# Recognizing an aromatic, charged loop surface on GldH

A surface built mostly from loops asks a binder to satisfy exposed backbone groups, cover aromatic rings and accommodate charges, all at once. This site on the gliding motility lipoprotein GldH from Saprospiraceae posed that problem to an 83-residue minibinder. Every structure and outcome described here was computed, and none was measured.

Target sequence: MIRAAFIAFTFLLTLSACDRGVLVSEKWKWKDQQWINGDKKSFVMEALDTTTVYQMDIQLSHEETYKYQNLYIKTLTKYPSGKEVSSVTSLELINEDGSWAGDKGEGGRKVDIPLQHRFTFPEVGSYTWSVEPFMRVDTVEGINSLKVVCRQVKE

Starting binder: EPKISEDAALKWKNSAANAPEGFPDLSDAPFFKETNRLLDEGKADEALALFKENLDKTPADSEKGKFMKFMYEKLKKLVKKAQ

The predicted pose of the binder on its target:
Amino acid sequence: MIRAAFIAFTFLLTLSACDRGVLVSEKWKWKDQQWINGDKKSFVMEALDTTTVYQMDIQLSHEETYKYQNLYIKTLTKYPSGKEVSSVTSLELINEDGSWAGDKGEGGRKVDIPLQHRFTFPEVGSYTWSVEPFMRVDTVEGINSLKVVCRQVKE
Amino acid sequence: EPKISEDAALKWKNSAANAPEGFPDLSDAPFFKETNRLLDEGKADEALALFKENLDKTPADSEKGKFMKFMYEKLKKLVKKAQ
């Protein structure tokens, strides 16, 4: 009786753990496939402690006609204290042989790109994270969608 | 002669010419224009060698040197995979 209740309880906890690993998941779509210079996308992340380990990943969907090997992005993180940290990152979209990375499908390619592998939040509180294209063009053509996921790393 | 696809060469040229703000702009440099001409003619080995020659003349710790090294390694992989 007690052993059966313990097994069922353990099973329930295992199922619940799958849903609680995602801190934030945000997605933006461009119906005209144009991400304009200065078009900042943002979200807020709430850090409850400074010891939980997270990872941040990007999924980019682009047209087959996208004309660059990569997409440069500029990210900005505003800390609860008001501290701001910016970074420029290259989202690499091709394999070494020049073919498109990721999964092919009608309308383009979908590429999963690790942005930050393992990190902790240095302060408790609300972080504002934002991203914008950082290319030497006024408009980045051929971008379908961008998804950003920050999730807890399970050990 | 290794044969890079026209599509791969075009993407490389576009990426090398469109470094983000704060990075060097290679688009008007004579060696870069010649590199692009050699790629357009299917002379990938010559294009890679010319780009390398100019990379070697650029201070490695400069922003220009770092960017050129990044673009060189990408072109080098394209050329090697085309063989």
């Amino acid at each position: 009786m007690i052993r059966a209740a313990f097994i069922a309880f353990t099973f329930l906890l295992t199922l619940s753990a799958c849903d609680r690993g995602v801190l934030v998941s945000e997605k933006w779509k461009w119906k005209d496939q144009q991400w304009i210079n200065g078009d900042k996308k943002s979200f807020v992340m709430e850090a409850l402690d400074t010891t939980t380990v997270y990872q941040m990943d990007i999924q980019l969907s682009h047209e087959e006609t996208y004309k660059y090997q990569n997409l440069y992005i500029k990210t900005l993180t505003k800390y609860p204290s008001g501290k701001e940290v910016s970074s420029v990152t290259s989202l690499e979209l091709i394999n070494e042989d020049g073919s498109w990375a990721g999964d092919k499908g009608e309308g383009g390619r979908k590429v999963d790109i690790p942005l930050q592998h393992r990190f902790t939040f240095p302060e408790v509180g609300s972080y504002t994270w934002s991203v914008e294209p950082f290319m030497r063009v006024d408009t980045v053509e051929g971008i379908n969608s961008l998804k950003v996921v920050c999730r807890q790393v399970k050990e | 002669e290794p044969k890079i696809s026209e599509d791969a060469a075009l993407k490389w040229k576009n990426s090398a010419a469109n470094a983000p703000e704060g990075f060097p702009d290679l688009s008007d440099a004579p060696f870069f224009k010649e590199t692009n001409r050699l790629l357009d003619e299917g002379k990938a080995d010559e294009a890679l060698a010319l780009f390398k020659e100019n990379l070697d003349k650029t201070p490695a710790d400069s922003e220009k040197g770092k960017f050129m090294k990044f673009m060189y390694e990408k072109l080098k992989k394209l050329v090697k995979k085309a063989q």

The binder's first helix lay against target K67 through N70 and W100. The following loop ran past target Y72, F134 and R136, while lysines on the fourth helix met the target's acidic E92, E96 and D97. A script chose mutations to the binder, and each candidate was compared with the parent sequence, the best design up to that point.

## P20→V and L78→V

In the binder's loop, P20 rested against target Y72 and F134, and its backbone hydrogen-bonded to target R136. L78, on the fourth helix, touched target D97. Replacing both with valine brought a large predicted loss, with no reliable placement of the binder. Losing proline's ring may have loosened the loop, although valine also suits helices less well than leucine.

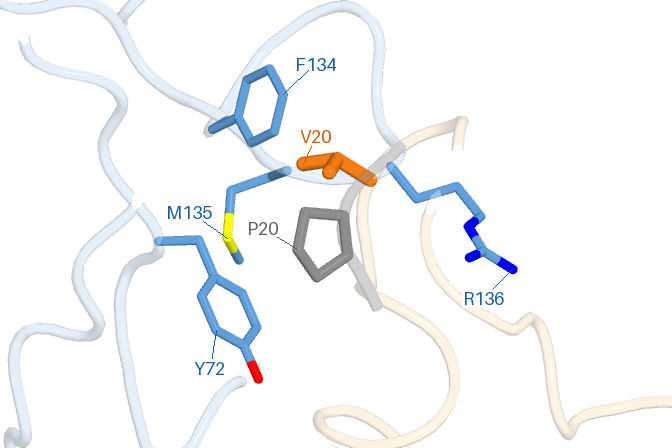
P20→V beside target Y72, F134 and R136, with the old side chain gray, the new one orange and target residues blue. Throughout, dashed lines are the polar contacts of just the one model drawn; only those that persist from model to model count as bonds in the text.

## A8→S and F67→L

A8 on the first helix grazed target G98, and F67 on the fourth grazed target Y72. The candidate came out far behind in the prediction and had no dependable pose. Such faint contacts do not explain so large an effect.

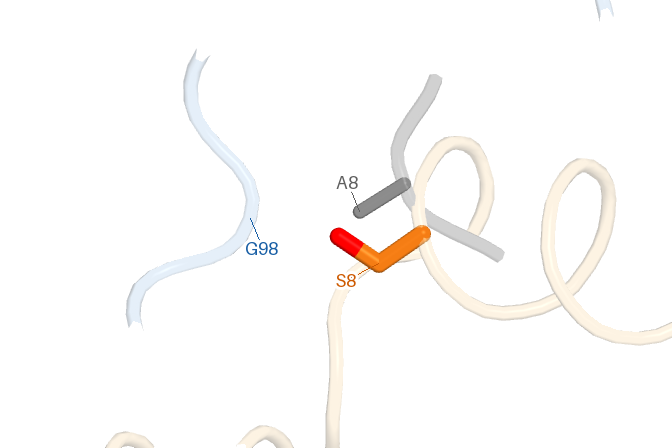
A8→S near target G98.

## L10→V and P20→Y

L10, on the first helix, only brushed target K67, whereas P20 sat against the target's aromatic rings. A large predicted loss followed. V10 still brushed target K67, and Y20 kept its contacts with target F134 and R136 but left Y72. Proline's compact shape may have fitted between the rings better.

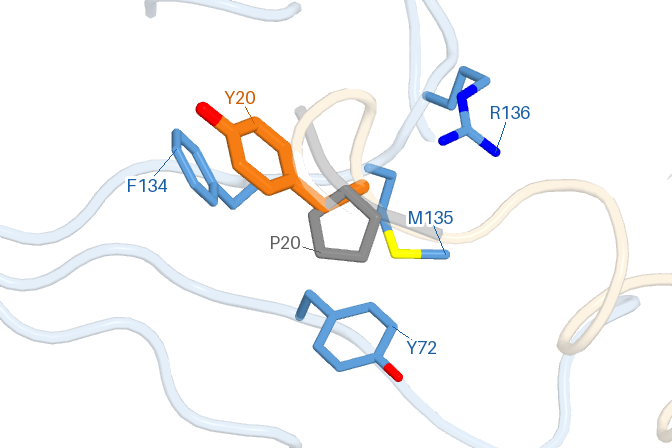
P20→Y among target Y72, F134 and R136.

## W12→V and P20→L

These mutations replaced the first-helix tryptophan lying against target Q69 and the loop proline. The prediction put the candidate far behind, without settling on a pose. Either a smaller contact surface or a less constrained loop could have been responsible.

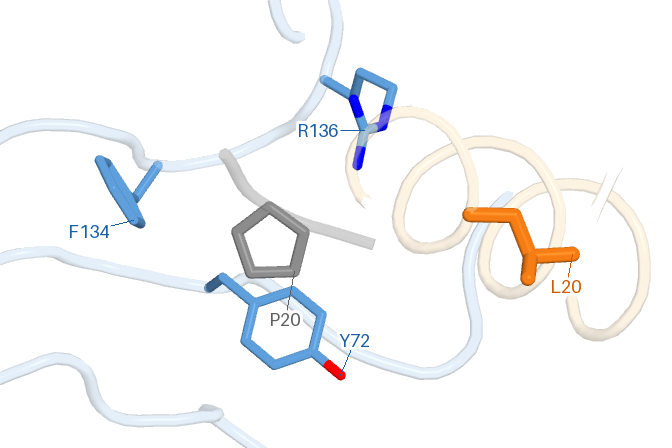
P20→L overlaid on the parent's pose, with target Y72, F134 and R136.

## A19→G and K81→Y

The backbone of loop residue A19 hydrogen-bonded to target R136, and K81, late in the fourth helix, lay against target E96 and D97. The pair gave a predicted gain and became the parent sequence.

G19 bonded backbone to backbone with target R136. Y81 covered both acidic residues and hydrogen-bonded to E96, while the binder gave up S15's bond to target N70 and L78's packing on target D97. Glycine's freedom may have helped the backbones align, and tyrosine offered a broad face with a hydrogen-bond donor, but their contributions could not be separated.

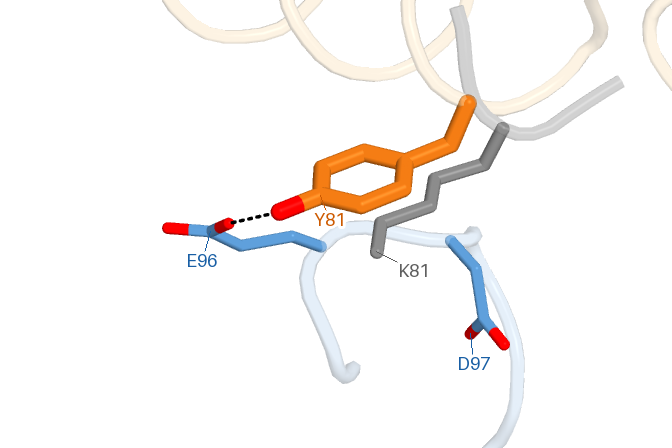
K81→Y beside target E96 and D97.

## W12→N and N18→I

W12 leaned on target Q69, and N18, at the start of the loop, on target Y68. Exchanging them produced a large predicted loss, and no convincing complex emerged. Asparagine offers far less surface than tryptophan, and isoleucine lacks an amide for this polar neighborhood, so either change could have hurt.

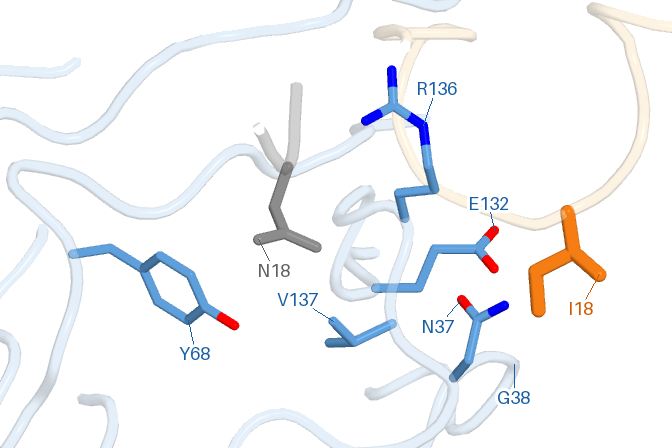
N18→I overlaid on the parent's pose, near target N37, Y68, R136 and V137.

## K11→M and L78→F

K11, on the first helix, lay along target Y68 and W100. L78 now only skimmed target Q69 and E96 through G98. This candidate fell far behind in the prediction. M11 kept both aromatic contacts and reached target I94, while F78 met target I94 and E96. The added packing did not explain the loss, though lysine's charge may have been useful beside the rings.

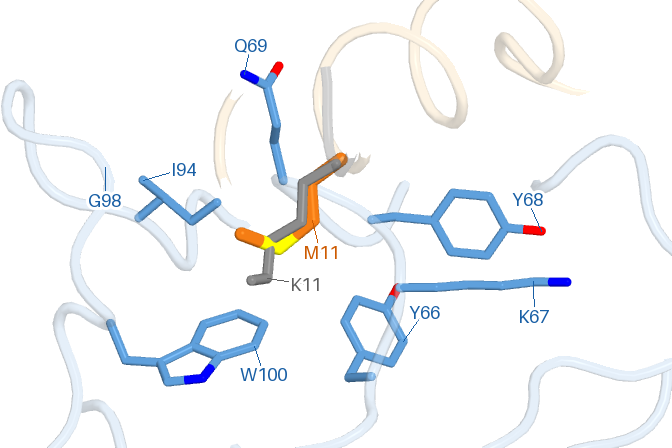
K11→M near target Y68, I94 and W100.

## F31→W, F67→H and F70→E

F31, on the second helix, had no lasting target contact. On the fourth, F67 grazed target Y72 and F70 packed against it. The prediction was essentially unchanged, and the parent sequence stayed. W31 made no lasting contact either, H67 hydrogen-bonded to target Y72, and E70 approached the like-charged target E92. The new bond and the repulsion may have offset each other.

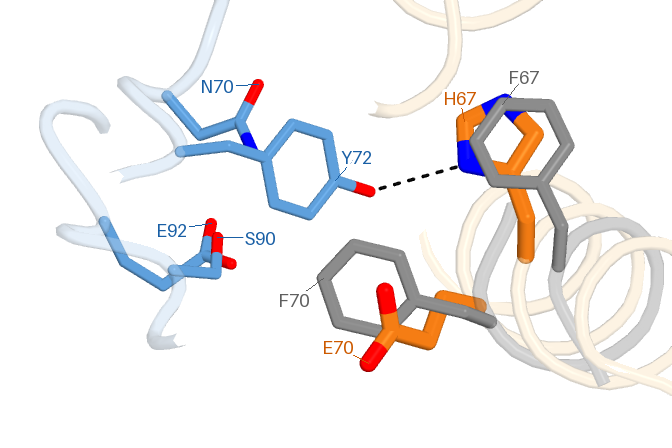
F70→E and F67→H near target N70, Y72 and E92.

## D25→I and L78→M

Loop residue D25 packed against target R136 and formed a salt bridge with it, while L78 skimmed the target's acidic loop. The candidate drew level in the prediction and was not retained. I25 kept the packing without the charge pair. M78 touched target G98 and bonded backbone to backbone with E96, and binder A8 and G19 gained contacts. The salt bridge was apparently dispensable, or its loss was compensated.

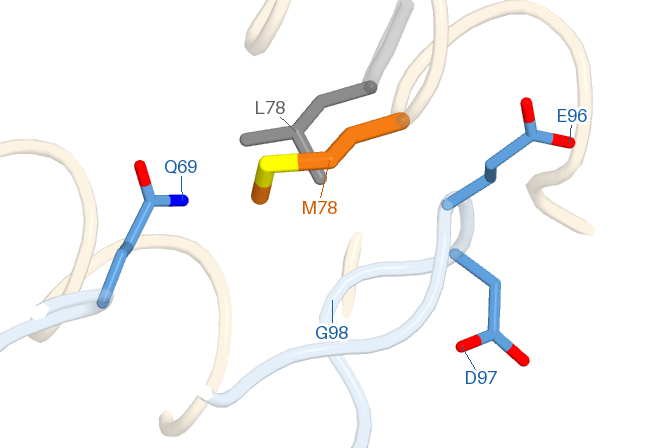
L78→M beside target Q69, E96, D97 and G98.

## E21→W and L78→R

Loop residue E21 lay against target F134, the two backbones hydrogen-bonded, while L78 remained at the interface's edge. The result was a large predicted loss. The binder shifted, neither new residue held a contact, and the first helix lost its packing on target Y68 and Q69. One or both larger side chains may have been incompatible with the earlier arrangement.

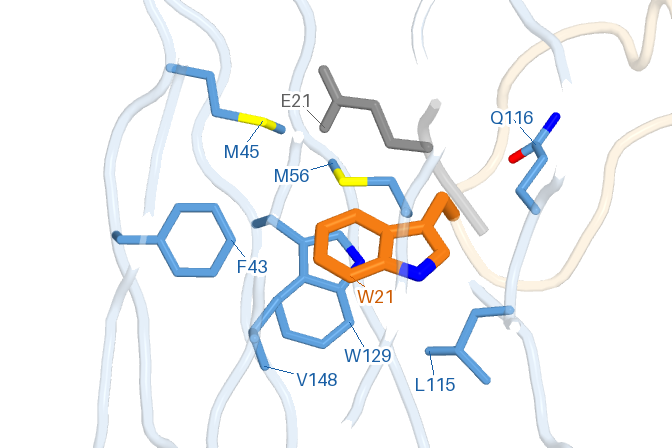
E21→W with the two designs superimposed, showing target F43, M45, L115 and W129.

## N18→Q, P20→G and F70→S

N18 touched target Y68, P20 touched target Y72 and F134, and F70 also met target Y72. The triple mutant came out behind in the prediction. Q18 reached target M135, Q18 and G20 made backbone bonds with target R136 and F134, and binder F23 moved against the aromatic pair. However, S70 lost contact, as did E21's packing on target F134. The new bonds perhaps could not repay the loss of packing and loop rigidity.

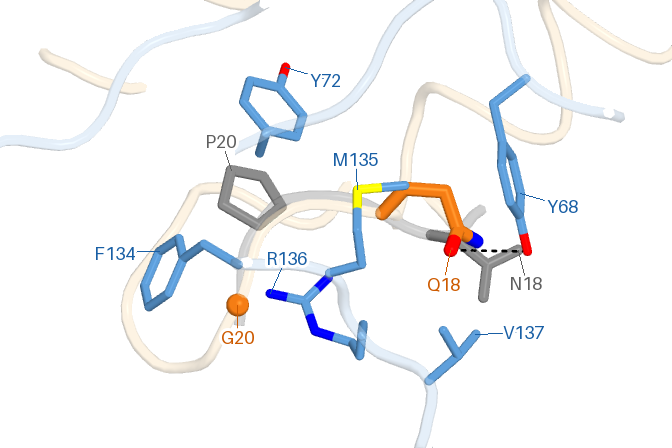
N18→Q and P20→G near target Y68, Y72, F134 and R136.

## F67→Y and K77→R

On the fourth helix, F67 grazed target Y72 and K77 formed a salt bridge with target E96. These conservative mutations gave a predicted loss. Y67 remained marginal, and R77 touched target E96 without the salt bridge, although binder S15 regained its bond to target N70. Lysine's geometry may have suited that charge pair better.

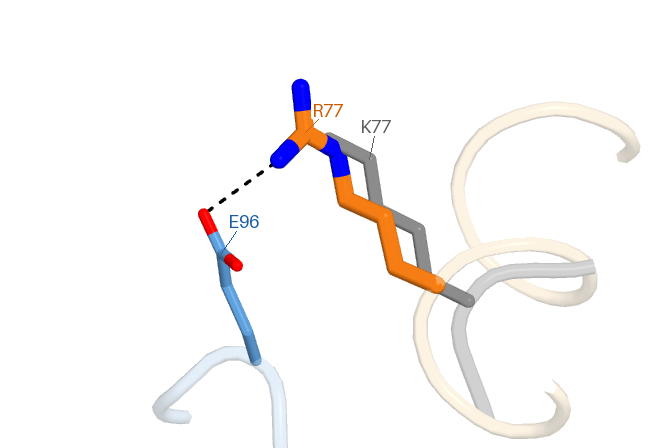
K77→R beside target E96.

## W12→Y, S15→L and P20→M

W12 and S15 met target Q69 from the first helix, with S15 hydrogen-bonding to its backbone, and P20 touched target Y72 and F134. The predicted loss was large, and the binder's position was uncertain. Leucine could not replace serine's hydroxyl, nor methionine proline's rigidity, but no single cause was isolated.

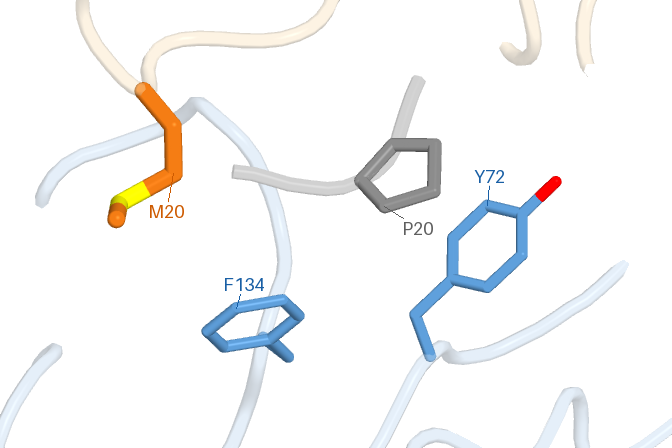
P20→M overlaid on the parent's pose, with target Y72 and F134.

## E21→K, F67→H and F70→E

E21 held target F134 through packing and a backbone bond, while F67 and F70 bordered target Y72. This combination came out far ahead in the prediction and became the parent sequence.

K21 preserved its predecessor's contacts, and H67 only grazed target Y72. E70 packed against that tyrosine and hydrogen-bonded to it, despite remaining near target E92. Binder N18 gained a bond to target R136, while P20's packing on target F134 and Y81's bond to target E96 disappeared.

The same two helix mutations had been neutral alongside F31→W, which points toward K21, unless W31 had masked a benefit. A more positive binder might suit this partly acidic site, but K21's contacts offered no explanation.

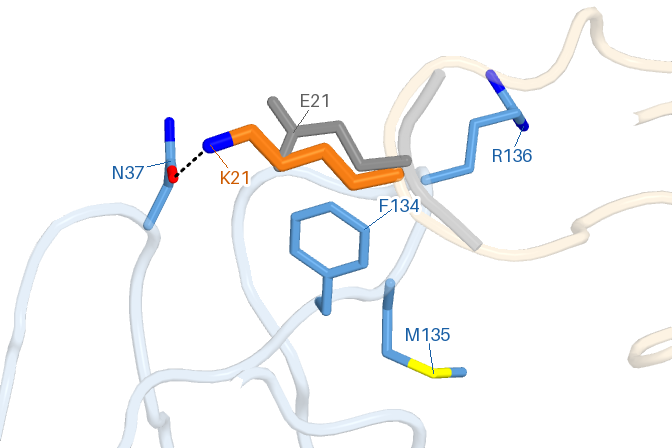
E21→K near target N37, F134 and R136.

## K21→E, F23→Y and K74→N

In the loop, K21 lay on target F134 and F23 brushed target R136. On the fourth helix, K74 formed a salt bridge with target E92. A large predicted loss resulted, with no trustworthy pose. Removing both lysines may have left the binder too negative, especially with its E70 close to target E92.

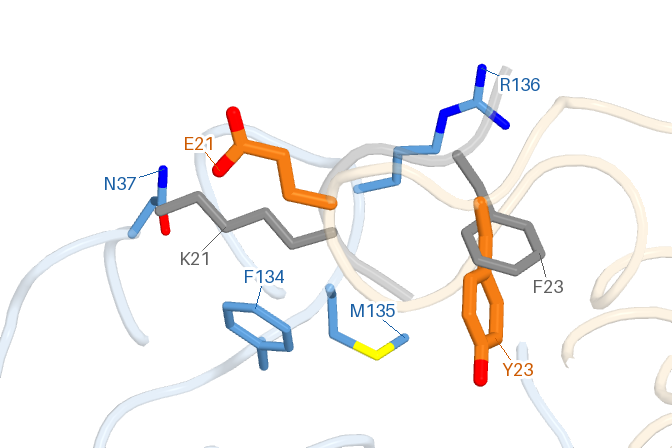
K21→E and F23→Y near target N37, F134 and R136.

## F23→Y and F51→Y

F23 only brushed target R136, and F51, on the third helix, had no persistent target contact. Adding a hydroxyl to each yielded a predicted gain, and both were carried forward.

Y23 packed against target R136, while Y51 still made no persistent contact. Binder N14 gained packing on target K67, and N18 bonded to target Y68 and the backbone of R136, replacing its earlier R136 bond. Binder K11 left target Y68, and D25 left target R136. Tyrosine's ring is a plausible partner for arginine, though Y51 could have helped indirectly. The result also suggested that Y23 was not the main cause of the preceding loss.

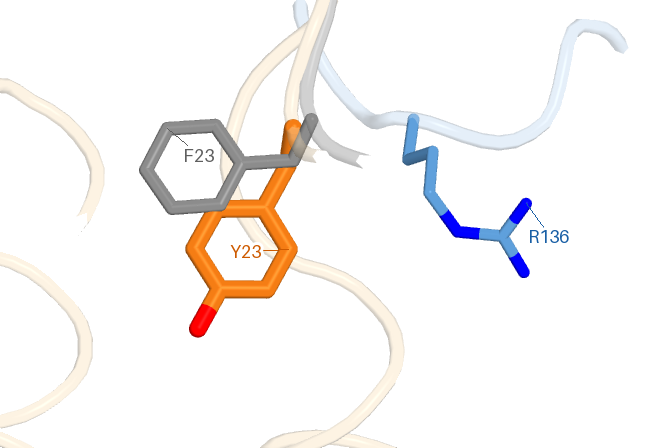
F23→Y beside target R136.

## N14→E and S15→N

On the first helix, N14 touched target K67 and Y68 and hydrogen-bonded to the K67 backbone, while S15 bonded to the backbone of target Q69. The candidate finished far behind in the prediction. E14 kept only the packing on target Y68, and N15 bonded to target Q69 but no longer to its backbone. Binder K11 regained target Y68, but P20, Y23 and H67 lost interactions. The original residues had probably helped align the helix with the target's backbone.

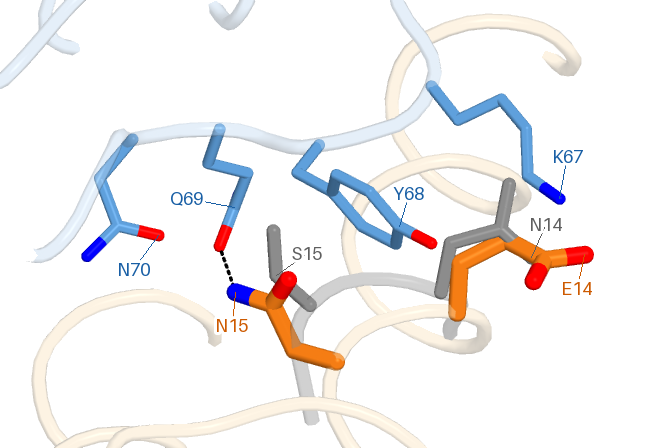
S15→N and N14→E along target K67, Y68, Q69 and N70.

## The resulting design and the site's preferences

The best design carried A19→G, E21→K, F23→Y, F51→Y, F67→H, F70→E and K81→Y. It came out far ahead of the start in the prediction, with a confidently modelled interface.

Final binder: EPKISEDAALKWKNSAANGPKGYPDLSDAPFFKETNRLLDEGKADEALALYKENLDKTPADSEKGKHMKEMYEKLKKLVKYAQ

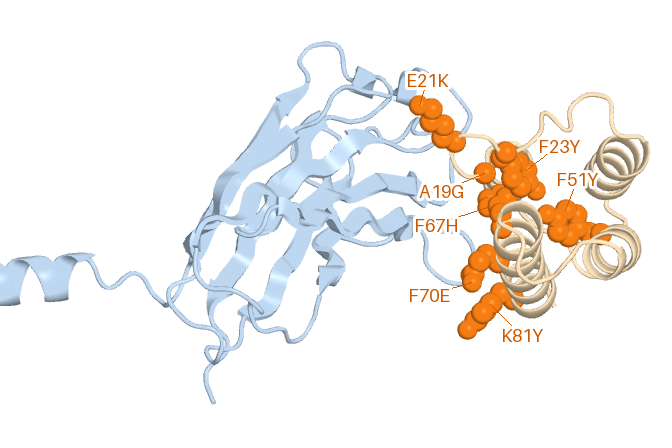
The final complex, with the target pale blue, the binder pale orange and side chains that differ from the start as orange spheres.

Because mutations came in groups, individual preferences remain inferences. On the binder's first helix, the predictions favored K11 against target W100, a large W12 against target Q69, and small hydrogen-bond donors, N14 and S15, facing the target backbone.

In the binder's loop, they favored the amide of N18 at target Y68, R136 and V137, glycine at 19 for backbone pairing, and proline at 20 against target Y72 and F134. K21 lay on target F134, and the aromatic Y23 on target R136.

On the fourth helix, the favored arrangement placed the polar ring of H67 at target Y72, lysines at 74 and 77 opposite target E92 and E96, and L78 and Y81 against target D97.

The predictions argued against replacing P20 or W12, disturbing the backbone bonds of N14 and S15, or removing the interface lysines. Position 78 tolerated methionine, but valine, phenylalanine and arginine there all accompanied large predicted losses. Added hydrophobic contact was no dependable route to tighter predicted binding, which seemed to rest on aligned backbones and well-placed charges.